# Substitutions in a nanobody against a Nocardia helix-turn-helix transcriptional regulator

The target is a helix-turn-helix transcriptional regulator from Nocardia: MAYRARLRSRTALRDVMSDRRIPVRVLARRAGCGKSIVGLLRSGARMTCTPAIAAKLAAGLDIPAETLFRIEE

The starting nanobody, numbered sequentially rather than by an antibody scheme, is: QVQLQESGGGLVQAGGSLRLSCAASERIYSIYAIGWYRQAPGKEREFVATIFRRGGTLYADSVKGRFTISRDNAKNTVYLQMNSLKPEDTAVYYCAATTIRGGIPLRYWGQGTQVTVSS

Backbone model:
Amino acid sequence: MAYRARLRSRTALRDVMSDRRIPVRVLARRAGCGKSIVGLLRSGARMTCTPAIAAKLAAGLDIPAETLFRIEE
Amino acid sequence: QVQLQESGGGLVQAGGSLRLSCAASERIYSIYAIGWYRQAPGKEREFVATIFRRGGTLYADSVKGRFTISRDNAKNTVYLQMNSLKPEDTAVYYCAATTIRGGIPLRYWGQGTQVTVSS
Repeated sequence: MAYRARLRSRTALRDVMSDRRIPVRVLARRAGCGKSIVGLLRSGARMTCTPAIAAKLAAGLDIPAETLFRIEE
Repeated sequence: QVQLQESGGGLVQAGGSLRLSCAASERIYSIYAIGWYRQAPGKEREFVATIFRRGGTLYADSVKGRFTISRDNAKNTVYLQMNSLKPEDTAVYYCAATTIRGGIPLRYWGQGTQVTVSS
């Protein structure tokens, strides 16, 4: 089965990261994700990722994943 | 268990404003995220706005610049200020809160408040 997580808005990750003053490299390290995928999601150039990546990013921001992403199954 | 009570809905002309309120039964500074979703007849419930425990807000693209979410910890209440309302904003608006119990995220919903925007 294919599983997806979709950002709630194009700028959702950018808005949370900017409010908390967390740069791409810091979130990538906290989440254990590549800087590339974090950068793409932050800019809105990409709106989807795996649920695993979504959970890692949300945990790195200390927010519930479902508030940042809609999980599509 | 979190109980949520919405108020402030009503009928308003296009271009008008309304402020929705969501009173919570628990201290809102202990709730991870609290926000608003809406559902028009025959449509899926959609995200509108969220405010996080540690600060910061999110908005759906369709409401950015027109809606503002805020909170008042002393009144244990979250607000949605809706400006420049359009007929497509017509929906039942639900307050939703996300908490964590035993490591499991739990979501609670209010009963909803009707917002009707006439042209």

All structures and binding outcomes here are computed, and none has been measured.

1. What does T98R do in the binder's CDR3? Its predicted effect is strongly negative. T98 rests against target P64 and hydrogen-bonds to target E66, whereas the arginine design cannot be placed reliably on the target. Arginine might seem a natural partner for a glutamate, but it is probably too long for this spot.

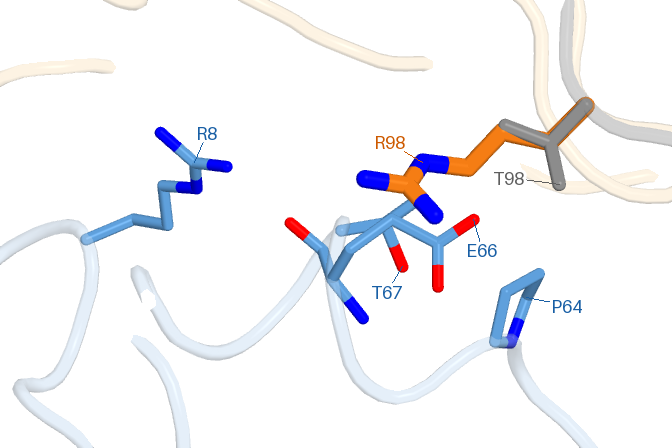
T98R is overlaid on the earlier pose, with the old side chain gray, the new one orange, and target R8, P64, E66 and T67 blue. Dashes in these pictures mark polar contacts in a single prediction; some don't hold up in repeat predictions, and the text doesn't count them.

2. How does G56S, in CDR2, compare with the start? It is far inferior by the score. The glycine backbone hydrogen-bonds to target D19, and with serine no dependable complex emerges. Glycine allows bends and close approaches that other residues resist, and this loop may rely on them.

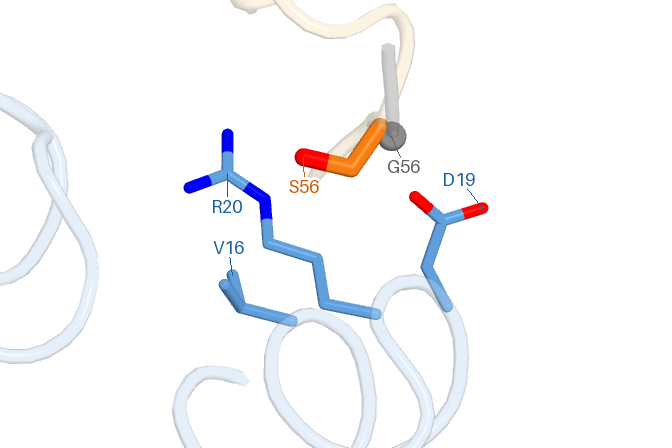
G56S is laid onto the earlier pose beside target V16, D19 and R20.

3. What follows from reversing a CDR3 charge with R107E? The predicted effect is sharply negative. Binder R107 lies near the similarly charged target R8, so glutamate could in principle replace repulsion with attraction. Yet the design has no trustworthy placement, which that contact does not explain.

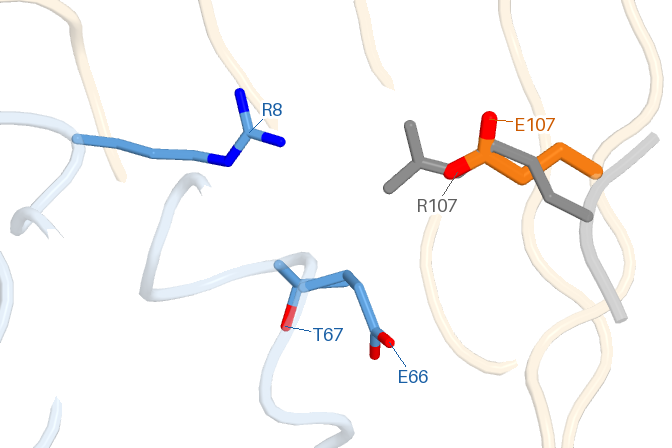
R107E is shown with target R8, E66 and T67.

4. Where does F52L, in CDR2, rank? It is superior by the score and becomes the incumbent. F52 lies against target V16, I63 and T67, while leucine keeps V16 and I63 and lets go of T67. A flexible aliphatic side chain may fit these hydrophobic residues more comfortably than a rigid ring.

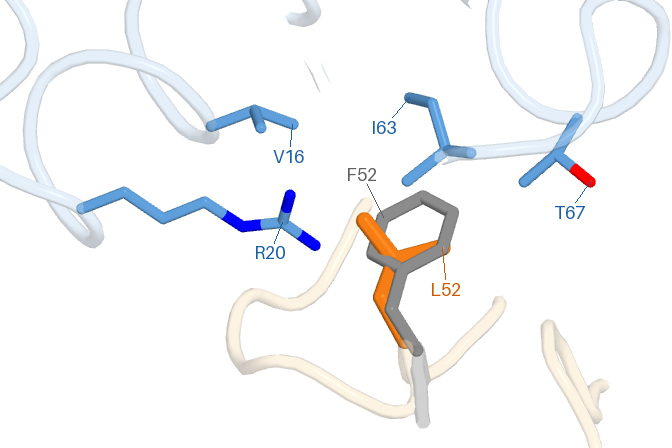
F52L appears among target V16, R20, I63 and T67.

5. With F52L carried forward, what does G56A do? The predicted effect is negative. Alanine touches target D19 but lacks glycine's backbone hydrogen bond to it. Binder G55 also loses its bond to target R20, and binder R54 its packing against target D62, although binder Y37 now meets target R8. Even a methyl group seems to disturb this loop.

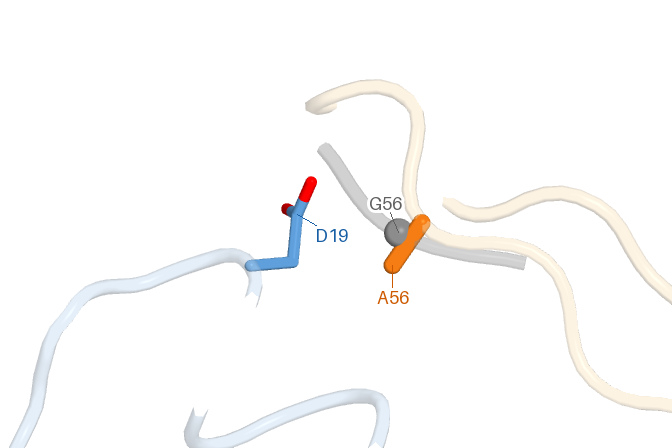
G56A is shown next to target D19.

6. How does the incumbent respond to T50L in CDR2? The resulting design is inferior by the score. Threonine and leucine both sit against target T67, so the larger side chain finds no new partner, and the contacts leave the decline unexplained.

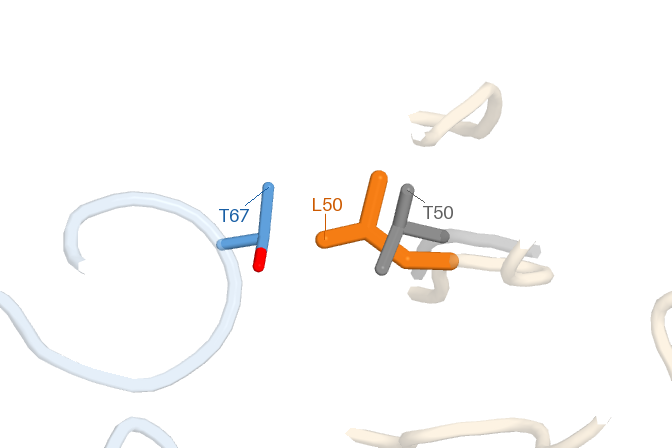
T50L is drawn with target T67.

7. What happens with T98K? The predicted effect is large and negative. The incumbent's threonine contacts target P64, but the lysine design settles into no reliable arrangement. Together with T98R, this suggests that long, positively charged side chains suit the site poorly.

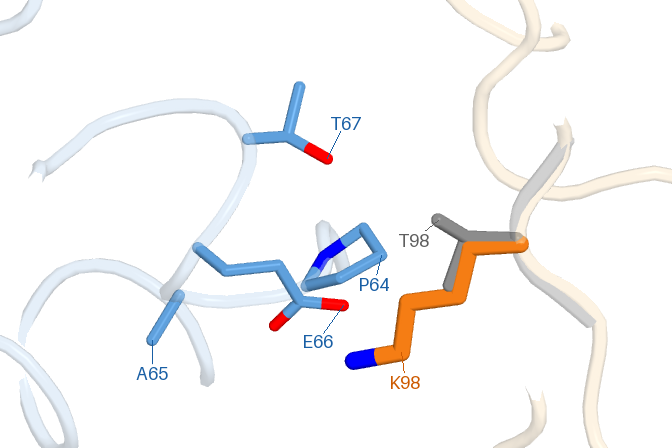
T98K is superimposed on the earlier pose near target P64, A65, E66 and T67.

8. What comes of shortening a CDR2 side chain with L52V? By the score, the design is far inferior. Leucine reaches target V16 and I63, while valine leaves the binder's placement uncertain. Since leucine also outranks phenylalanine, shape appears to matter: valine, branched close to the backbone, may lack the reach.

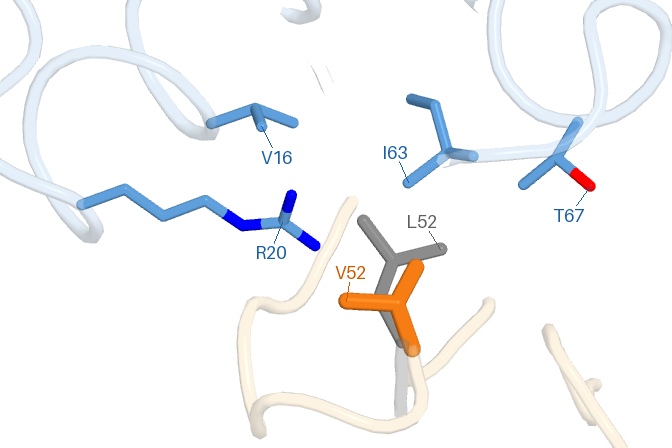
L52V is overlaid on the earlier pose with target V16, R20, I63 and T67.

9. How does R107E fare now that F52L is present? Its predicted effect is again strongly negative. In this incumbent, R107 remains near target R8 but also lies against target E66 and forms a salt bridge with it. Glutamate only grazes E66. Binder G55 and G56 lose their backbone bonds to target R20 and D19, while binder R54 and D61 gain contact with target R20 and R10, respectively. An acid may be unwelcome so near E66, whatever it offers R8.

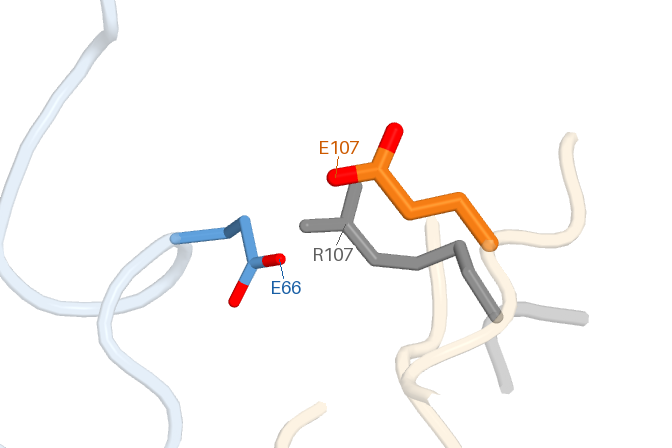
R107E appears beside target E66.

10. What does an amide side chain bring in G56N? The design is much inferior by the score. Asparagine touches and hydrogen-bonds to target D19, replacing glycine's backbone bond. Binder L52 gains contact with target T67, binder R54 shifts its packing from target D62 to R20, and binder G55 loses its bond to R20. The new contacts apparently cannot make up for the geometry glycine permits.

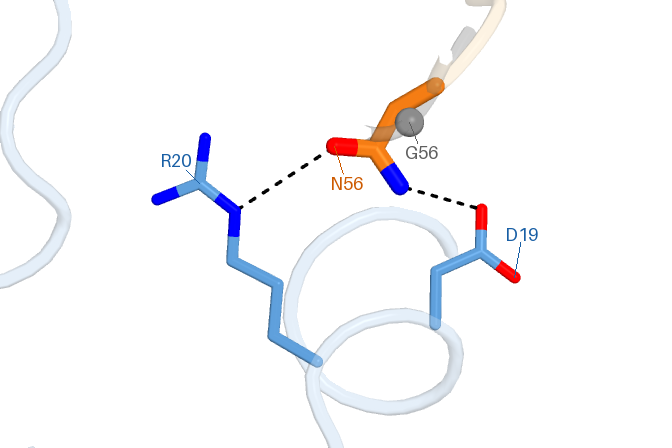
G56N is shown with target D19 and R20.

11. What about the neighboring glycine, with G55D? Here the predicted effect is negative. Aspartate keeps the backbone bond to target R20 and adds contact with target D19, whose hydrogen bond passes from the backbone of binder G56 to that of T57. Bringing two acids together is a plausible cost.

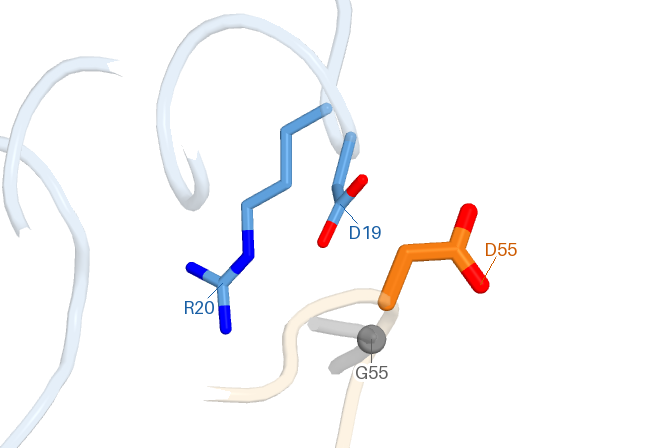
G55D is drawn alongside target D19 and R20.

12. How does Y32D, in CDR1, turn out? The predicted effect is positive, making Y32D + F52L the incumbent. Both tyrosine and aspartate lean on target P64. The aromatic ring thus seems dispensable, although the contacts do not reveal why aspartate is preferred.

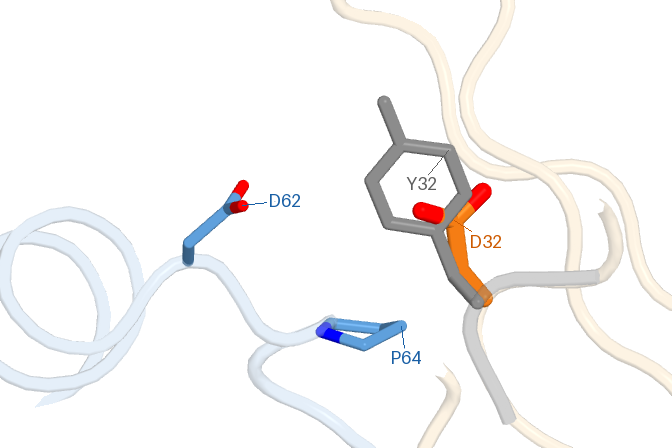
Y32D is shown near target D62 and P64.

13. What does T98R do on this new background? It is far inferior by the score. Threonine here touches target P64 and E66 and hydrogen-bonds to the latter, and arginine once more yields no credible complex. The difficulty seems to belong to the site, since it persists despite the other substitutions.

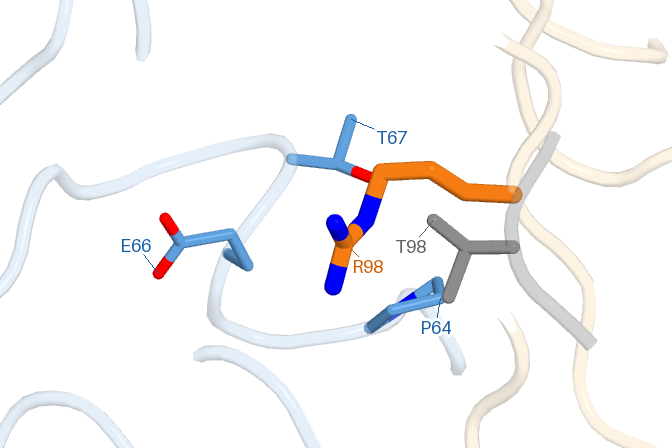
R98 and T98 of the T98R design appear with target P64, E66 and T67.

14. Where does A33E, in CDR1, leave the design? The predicted effect is roughly neutral, and the incumbent stays. Alanine sits against target T67, whereas glutamate only brushes target R20, I63, P64 and T67 in a shifted pose. Binder D32 trades target P64 for a backbone bond to R20, and binder Y37 gains contacts with target E66 and T67. Binder L52 loses target I63, while binder R54 escapes the like charge of target R20. These gains and losses may cancel.

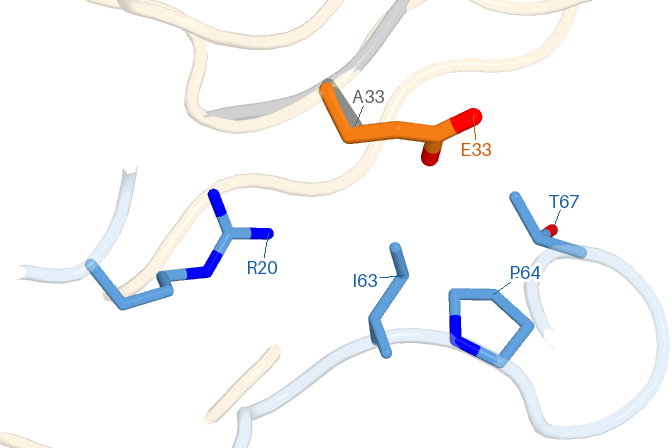
A33E is shown with the old binder laid onto the new pose, near target R20, I63, P64 and T67.

15. And what of the smaller substitution A33S? Its predicted effect is strongly negative. Serine keeps alanine's contact with target T67 and adds a hydrogen bond to it, and binder Y37 now touches and bonds to target R8. However, binder G55 loses its backbone bond to target R20. That loss may contribute, but hardly explains the size of the drop.

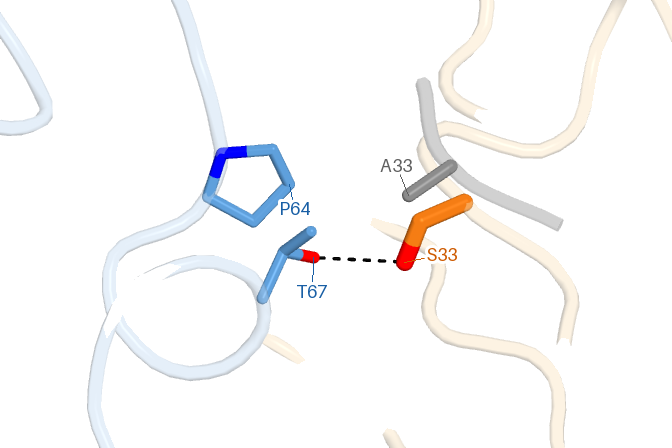
A33S is drawn with target P64 and T67.

16. How does R53H, in CDR2, compare? It is inferior by the score. The incumbent's arginine makes only glancing contact with target D62, and histidine has no consistent partner. Histidine is shorter and mostly uncharged, so a loose attraction to that acid may be lost.

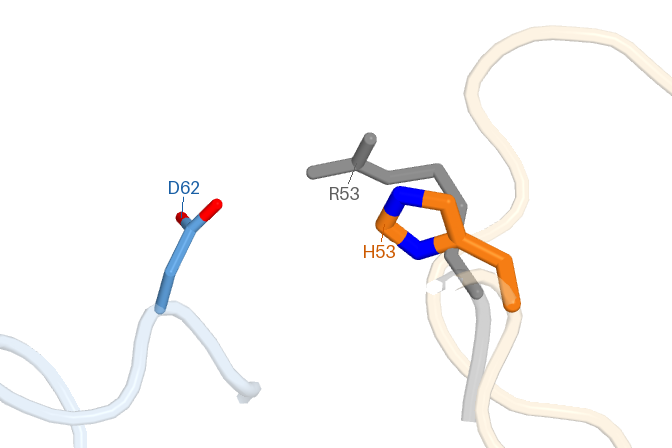
R53H is shown with target D62.

17. What is the result of Y59I in CDR2? The design is superior by the score and becomes the incumbent. The backbone hydrogen bond to target S9 is present with either residue. Binder T50 and L58 gain contact with target T67, while binder T98 loses its hydrogen bond to target E66. The benefit may be indirect, arising from how the loop is seated.

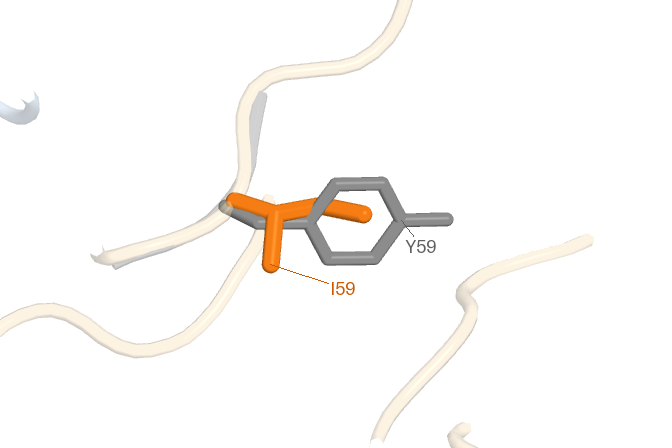
Y59I is shown with no target residue near enough to draw.

The best design overall, Y32D + F52L + Y59I, is far superior to the start by the score and has a confidently predicted interface: QVQLQESGGGLVQAGGSLRLSCAASERIYSIDAIGWYRQAPGKEREFVATILRRGGTLIADSVKGRFTISRDNAKNTVYLQMNSLKPEDTAVYYCAATTIRGGIPLRYWGQGTQVTVSS

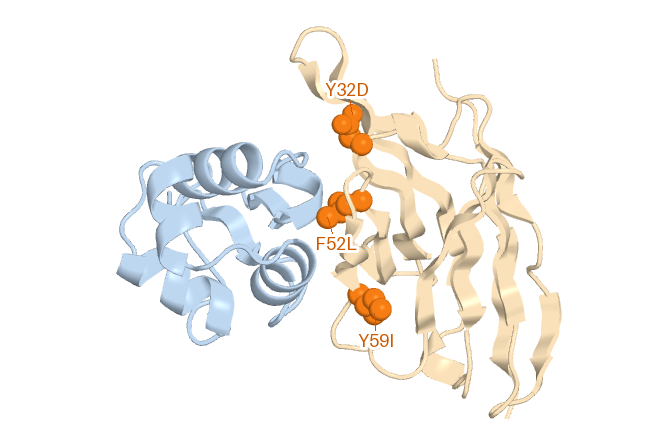
The final complex has the target in pale blue and the binder in pale orange, with side chains that differ from the start as orange spheres.

The predictions favor a binder whose CDR2 covers the target's hydrophobic patch. Binder L52 meets target V16 and I63, and leucine there outranks both phenylalanine and valine. Binder L58, which is never varied, covers target A12, V16, T67 and L68. Around target P64 and T67, compact residues serve well: D32, A33, T50 and T98 of the binder.

Polar contacts surround this patch. Glycine is favored at binder positions 55 and 56, whose backbones bond to target R20 and D19, and binder R53 and R54 form salt bridges with target D62. At binder position 59 the backbone holds target S9, and isoleucine is preferred to tyrosine. The binder's framework residues F47, D61 and K64, also unvaried, engage the target loop from R8 to T11.

In the binder, the predictions argue against long cations at 98, replacements for either glycine, glutamate at 107, serine at 33, leucine at 50 and histidine at 53. They favor preserving the CDR2 backbone bonds, since designs that gain a side-chain hydrogen bond while losing one of these fare much worse.